Student: The target is a GNAT family acetyltransferase from Pseudoalteromonas: MNVERLEQIAIPLANKFYQAHNVRGRANKQDEVWVVKNPSIIAACRIQNRVDALFLSTLYVDEKWRGKGIAKQIILAALSQHTQPVFTFAYAHLEAFYQAIHFRCVDTLPEELAYMFKAYRQQGRDIIAMKYQA

The starting minibinder is: MEEESEDLENLTAEDFLYAAYGGFTVSEIVRLMRENGLEHLIPEFEALAAEAKEKGEFEFKDDDF

A model of the two together, with the target as the first chain:
Amino acid sequence: MNVERLEQIAIPLANKFYQAHNVRGRANKQDEVWVVKNPSIIAACRIQNRVDALFLSTLYVDEKWRGKGIAKQIILAALSQHTQPVFTFAYAHLEAFYQAIHFRCVDTLPEELAYMFKAYRQQGRDIIAMKYQA
Amino acid sequence: MEEESEDLENLTAEDFLYAAYGGFTVSEIVRLMRENGLEHLIPEFEALAAEAKEKGEFEFKDDDF
């Protein structure tokens, strides 16, 4: 099992993985993309640069590999590369999971993320805004 | 030597069609393929991308001005 950040040329493989699992998001050429392989991709996430804010999103673990700490492993590996605050929008039922890896709920978001959060909430998504603070 | 080059050598031209979802242009992918020793895949990738465009699949962005 191998956790790594993809080189830009390999980002298409993350998108092949996302499409195969009917994940709604895709990785852009500018994104920092992290994966777990065993031996092919079994988990992925991305960190987006949103002008003075980093945003963790598009986390997916293959159903066969869930419940094994893989989501925590990939997130912590990605976060270890950054000293800036990283935000995420967590579904409400995952709040305890993100709190266990040192995210906390926040009331205030950078302007761009605030627009995104309102848009997702208006779509009926039951999400909360959280910020990583080691 | 086989271990380090096999990860890249296991990529296929068809895999690179998924770059369309990431906002790549065809020319950007071709450049990355050259930079990473995957020139041998370029003719097939370009053919697949053209075929996909005719079918309305895997639509790549045009180059920026």
């Amino acid at each position: 099992m191998n956790v790594e950040r993809l080189e830009q040329i390999a980002i298409p493989l993350a998108n092949k993985f996302y499409q195969a699992h009917n994940v709604r998001g895709r990785a852009n050429k500018q994104d920092e993309v992290w994966v777990v392989k065993n031996p092919s991709i079994i988990a992925a996430c991305r960190i987006q640069n949103r002008v003075d804010a980093l945003f963790l999103s598009t986390l997916y673990v293959d159903e066969k590999w869930r419940g094994k700490g893989i989501a925590k492993q990939i997130i912590l590996a990605a976060l270890s590369q950054h000293t800036q605050p990283v935000f995420t929008f967590a579904y409400a039922h995952l709040e305890a999971f993100y709190q266990a890896i040192h995210f906390r709920c926040v009331d205030t978001l950078p302007e761009e993320l605030a627009y995104m959060f309102k848009a997702y909430r208006q779509q009926g998504r039951d999400i909360i805004a959280m910020k990583y603070q080691a | 030597m086989e271990e380090e080059s096999e990860d890249l050598e296991n990529l296929t031209a068809e895999d690179f069609l998924y770059a369309a979802y990431g906002g790549f242009t065809v020319s950007e992918i071709v450049r990355l393929m050259r930079e990473n020793g995957l020139e041998h895949l370029i003719p097939e990738f370009e053919a697949l991308a053209a075929e996909a465009k005719e079918k309305g699949e895997f639509e790549f962005k045009d180059d920026d001005f």

Where do they meet?

Tutor: Mainly along the target's helical stretch from Q8 to Q19 and its loop from R26 to K29. Every structure here is computed, as is every verdict on binding; nothing is measured. Replacements are always in the binder.

Student: How do L11F and G22A alter recognition of the target?

Tutor: Predicted recognition improves. F11 keeps the contact with target L13 and adds A10. A22 retains the backbone hydrogen bond to target K29 and now rests against N28 and K29. Either larger side chain may help, and this mutant becomes the running best.

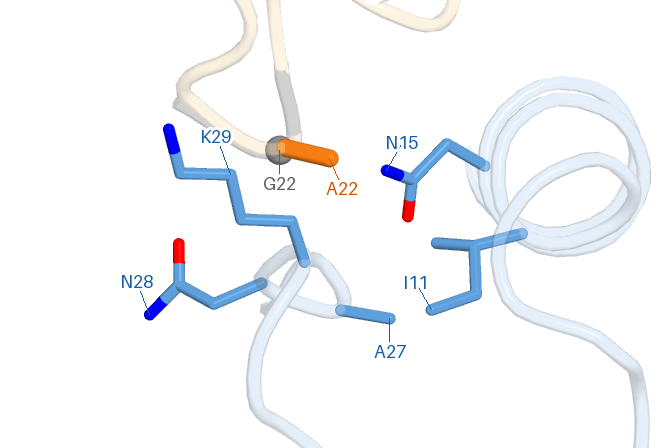
G22A near target N28 and K29, with the old side chain gray, the new orange and the target blue. Throughout, dashed lines are the polar contacts of just the one model drawn; the discussion ignores those that don't recur across predictions.

Student: Is the mutant with A19G, L32D and M33L the better binder?

Tutor: No, predicted far worse. G19 hardly reaches target P12, D32 gives up leucine's packing on target Q8 and I9, L33 loses a faint touch on I9, and the binder shifts. Stripping nonpolar cover from this patch is a plausible cause.

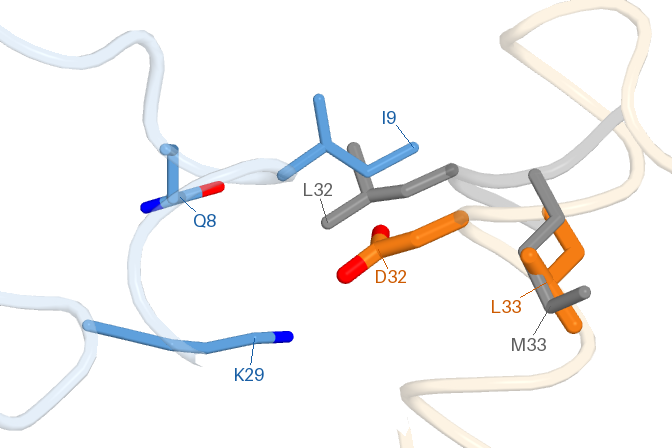
L32D and M33L near target Q8, I9 and K29.

Student: Do F16Y, F24W and L32N push affinity up or down?

Tutor: Sharply down, by prediction. In the running best, binder F16 and L32 cover target I9, while binder F24 lies against target Q8 and K29. The mutant has no reliable placement, so its contacts cannot tell us why.

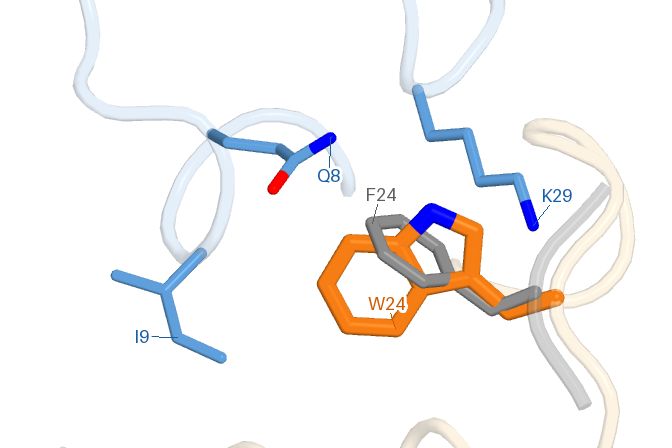
F24W near target Q8, I9 and K29.

Student: Rate Y18F, A19L and I29V for affinity.

Tutor: Strongly negative, the prediction says. F18 keeps tyrosine's packing partners, L19 reaches target I11 as well as P12, and V29 loses a marginal touch on P12. The contacts don't explain the drop, though leucine may crowd a spot suited to alanine.

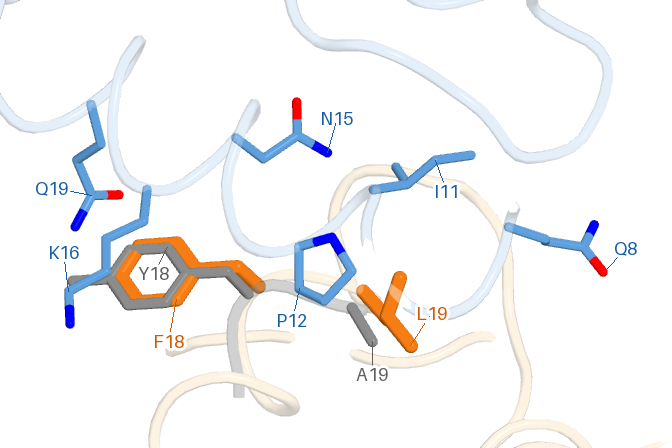
Y18F and A19L near target I11, P12, N15, K16 and Q19.

Student: Do F16L, Y21E and F24W make the association less stable?

Tutor: Yes, it is modelled as less stable. L16 only grazes target I9, while W24 adds target I11 and P12. E21 forms a salt bridge with target R26 but loses tyrosine's packing on N15 and Q19 and its hydrogen bond to Q19, perhaps a poor trade.

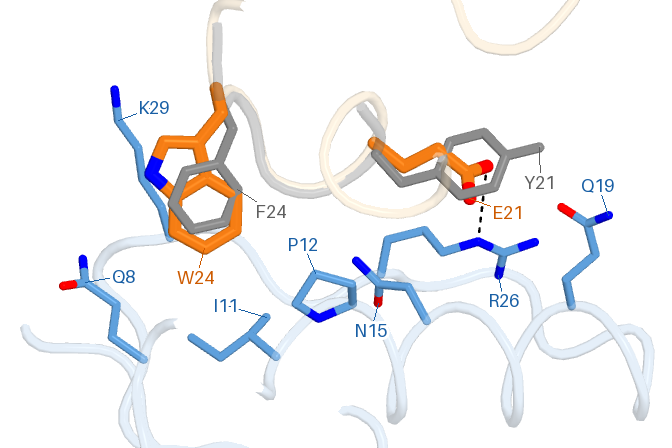
Y21E and F24W near target I11, P12, N15, Q19 and R26.

Student: In which direction do Y21E, A22G and D62A push binding?

Tutor: Downward, as computed. E21 makes the same trade, G22 loses its packing on target N28 and K29, and position 62 has no steady contact either way. Y21E is shared with the previous mutant, making it a suspect.

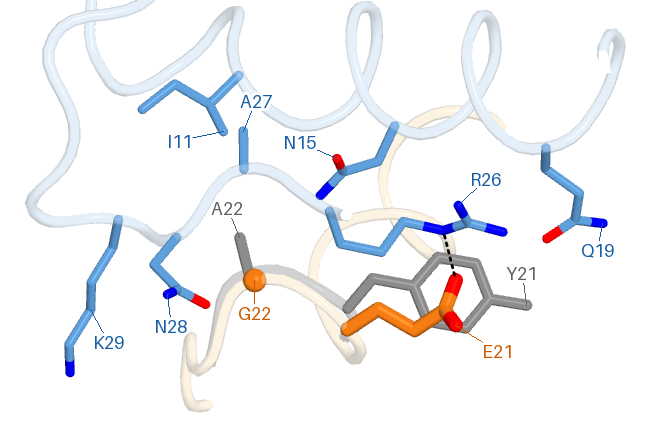
Y21E and A22G near target Q19, R26, N28 and K29.

Student: How do D7N, F16Y and L38F alter recognition?

Tutor: Predicted recognition worsens. N7 removes a negative charge near target E4, Y16 still meets target I9, and F38 engages I9 more than leucine did. These contacts leave the loss unexplained.

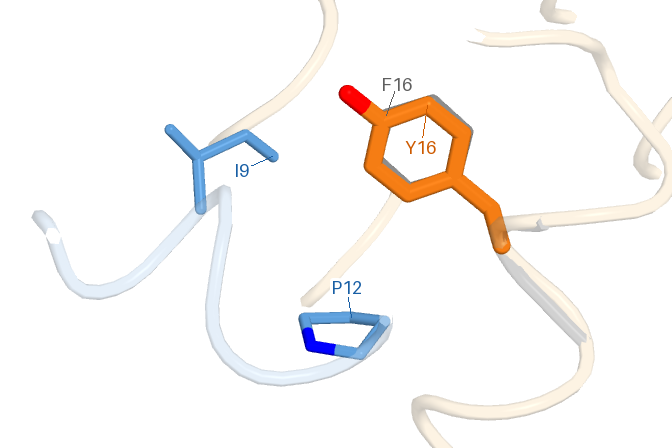
F16Y near target I9 and P12.

Student: Is the mutant with F11L, F16L and A22G better?

Tutor: No, predicted comparable. L11 loses target A10, G22 loses its packing, and L16 still covers target I9. This undoes both earlier gains in size at no clear cost, so neither looks essential, at least alongside L16.

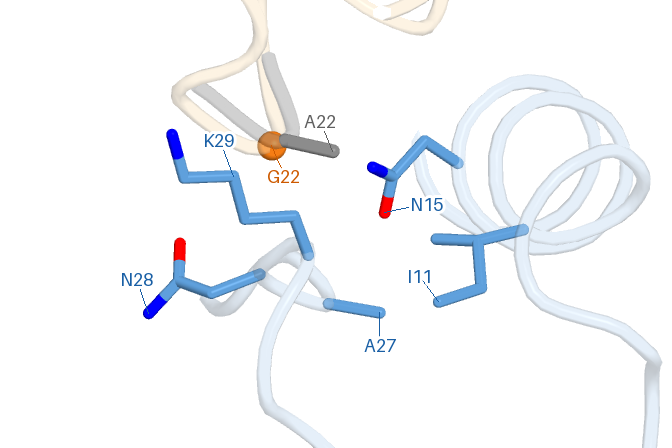
A22G near target N28 and K29.

Student: Do D7Y, Y18E and G23W move affinity up or down?

Tutor: Far down, in the prediction, with no dependable pose. Binder Y18 normally spans target P12, N15, K16 and Q19, a surface glutamate may cover poorly. Binder G23 offers a backbone hydrogen bond to target K29 from a loop that may not accommodate tryptophan.

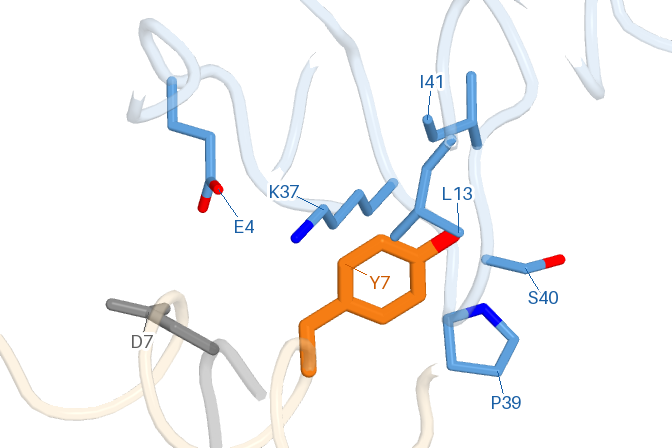
D7Y, laid onto the earlier design's pose, near target E4, L13 and K37.

Student: How would you rate D7N with A19M?

Tutor: Strongly negative for predicted affinity. N7 has no steady contact. M19 reaches target I9 as well as P12, while binder L32 loses I9. Glycine, leucine and methionine at 19 have all accompanied large drops, suggesting alanine's size fits here.

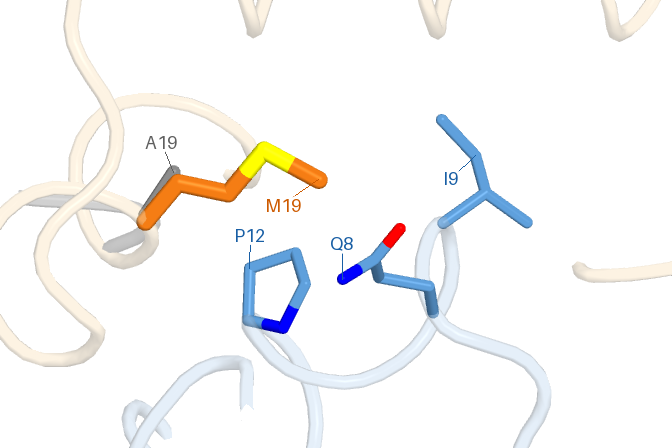
A19M near target Q8, I9 and P12.

Student: Do L8F, D15Q and G23D destabilise the association?

Tutor: Yes, greatly, as modelled, and no trustworthy pose emerges. Glutamine cannot keep binder D15's salt bridge to target K16. Binder L8's contact with target I9 and G23's bond to K29 are also at stake, so the cause is unresolved.

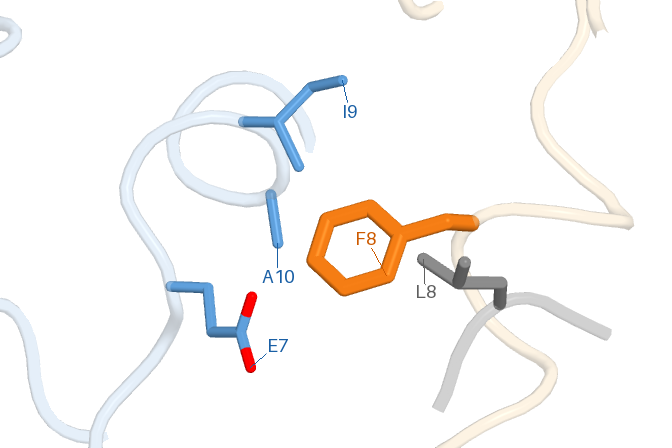
L8F near target E7, I9 and A10.

Student: Which way do F24W and E54A push binding?

Tutor: Nowhere; predicted binding stays put. W24 adds target I11 and P12, but binder A19 loses P12, so the changes may cancel. Position 54 has no steady contact. The running best keeps F24.

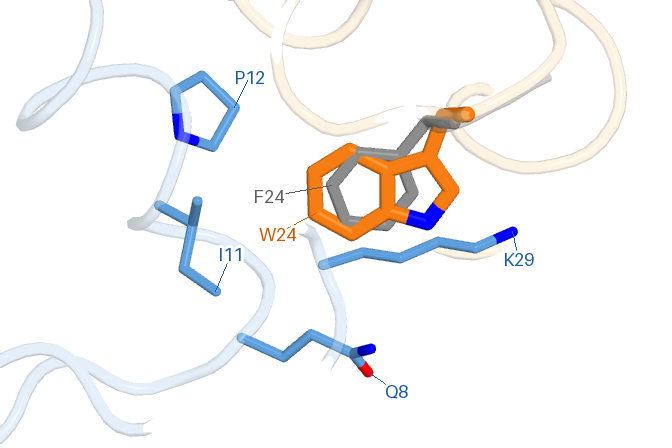
F24W near target Q8, I11, P12 and K29.

Student: How do E4L and D7N alter recognition?

Tutor: Predicted recognition is about unchanged. Binder position 4 stays out of steady contact, and N7 just brushes target E4 and K37. D7N thus looks tolerable, pointing to A19M in their shared mutant.

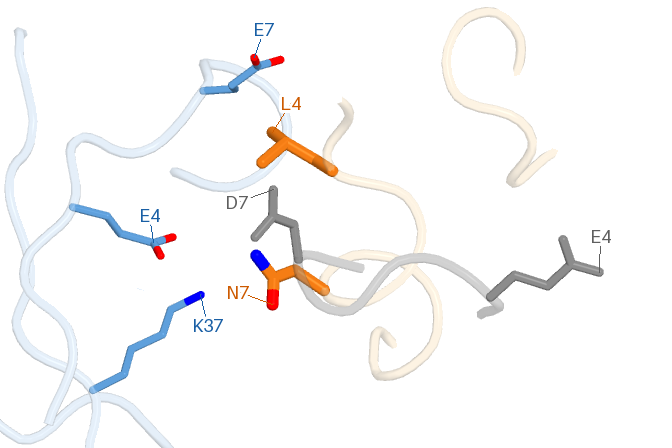
D7N and E4L near target E4, E7 and K37.

Student: Is S5T with D7N better?

Tutor: No, predicted comparable. T5, like serine, makes no lasting contact, and N7 skims target E4. Removing that like-charge pairing again brings no clear gain.

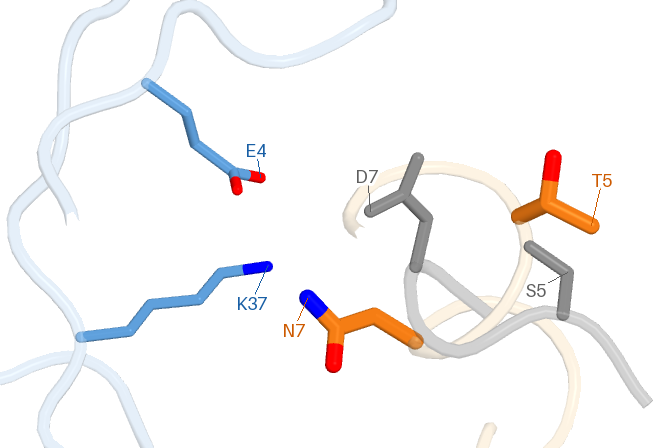
D7N and S5T near target E4 and K37.

Student: Do D7N, L8Q and Y21D push affinity up or down?

Tutor: Up, by prediction, giving a new running best. N7 grazes target E4 and E7, and Q8 lets go of target I9. D21 trades target N15 and Q19 for a salt bridge with R26. Meanwhile binder E9 gains target L13 and a salt bridge to K37, and binder L38 settles on I9. Glutamate at 21 also reached R26, yet those mutants fared worse, so that bridge is not a sufficient explanation. Aspartate's shorter reach or the altered loop contacts may matter.

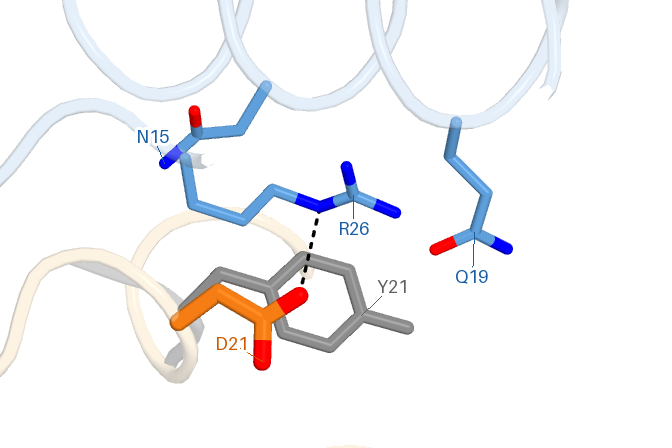
Y21D near target N15, Q19 and R26.

Student: Rate S5T with K61P.

Tutor: Null for predicted affinity, most likely. Neither position has steady contact with the target before or after, and neither replacement is kept.

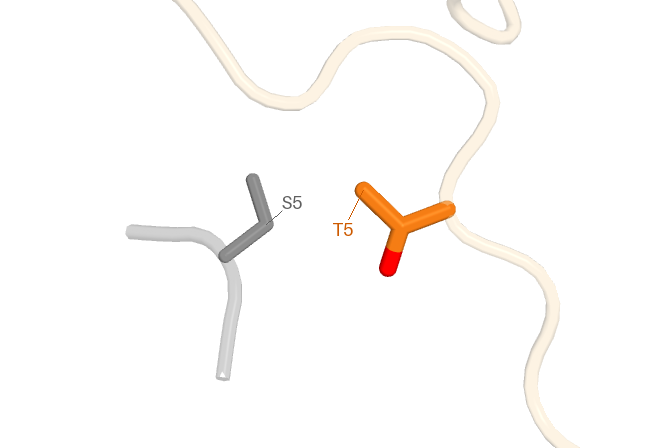
S5T, with the old binder laid onto the new pose and no target residue close enough to draw.

Student: Do F16W and Y18D make the association less stable?

Tutor: Yes, far less in the model, which finds no convincing pose. Tryptophan may be too bulky against target I9, and aspartate lacks the ring that covered target P12 through Q19. Either could be responsible.

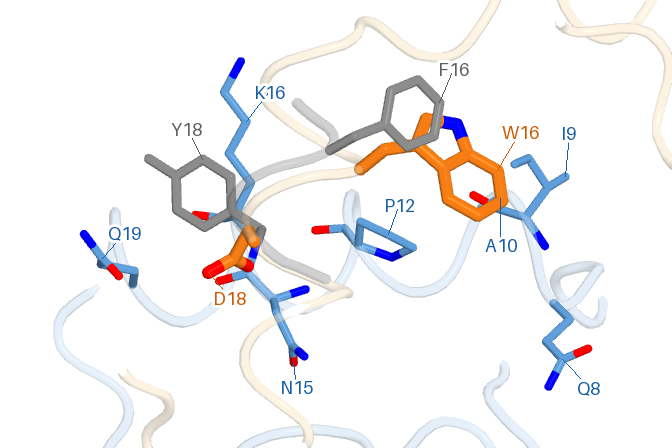
Y18D and F16W, laid onto the earlier design's pose, near target I9, P12, N15, K16 and Q19.

Student: Which way do F11L, Y18Q and L38F push binding?

Tutor: Steeply downward, as computed, again without a reliable pose. Binder F11 lay on target A10 and L13, and binder L38 on I9. Leucine at 11 was tolerated before, whereas every mutant lacking Y18 has fallen far. That implicates Y18Q, though L38F may contribute.

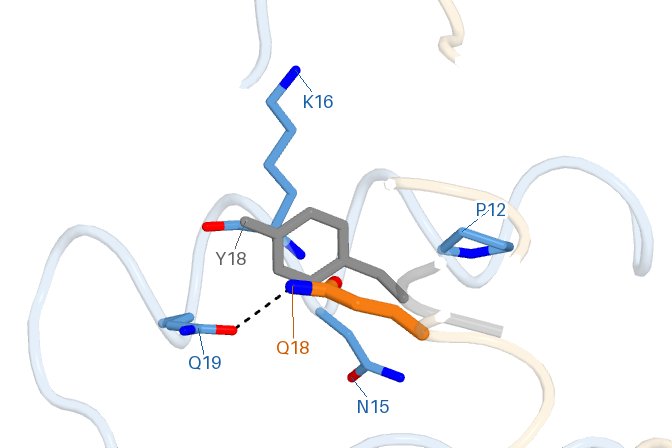
Y18Q near target P12, N15, K16 and Q19.

Student: Which design is best overall?

Tutor: The one carrying D7N, L8Q, L11F, Y21D and G22A, predicted to bind better than the start, with a confidently modelled interface: MEEESENQENFTAEDFLYAADAGFTVSEIVRLMRENGLEHLIPEFEALAAEAKEKGEFEFKDDDF

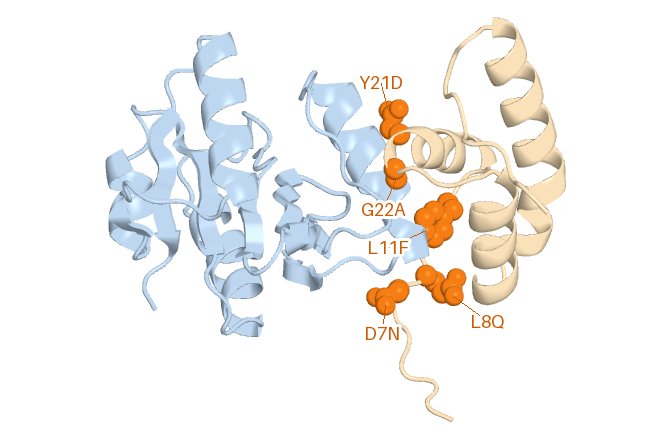
The final complex, target pale blue and binder pale orange, with side chains that differ from the start as orange spheres.

Student: So what does this target want?

Tutor: The predictions favor nonpolar cover for target I9 from binder F16, L32 and L38, tyrosine at 18 along the target helix, and alanine at 19 against target P12. Leucine or phenylalanine at 11 suits target L13. Binder A22 and G23 give backbone hydrogen bonds to target K29, and either phenylalanine or tryptophan fits at 24. Around these, the best design pairs binder E9, D15, D21 and E28 with target K37, K16, R26 and K29, respectively.

They disfavor replacing binder Y18 or G23, resizing A19, polar residues at 32, larger rings at 16 and glutamate at 21. Each of those came with other replacements, so these warnings remain inferences.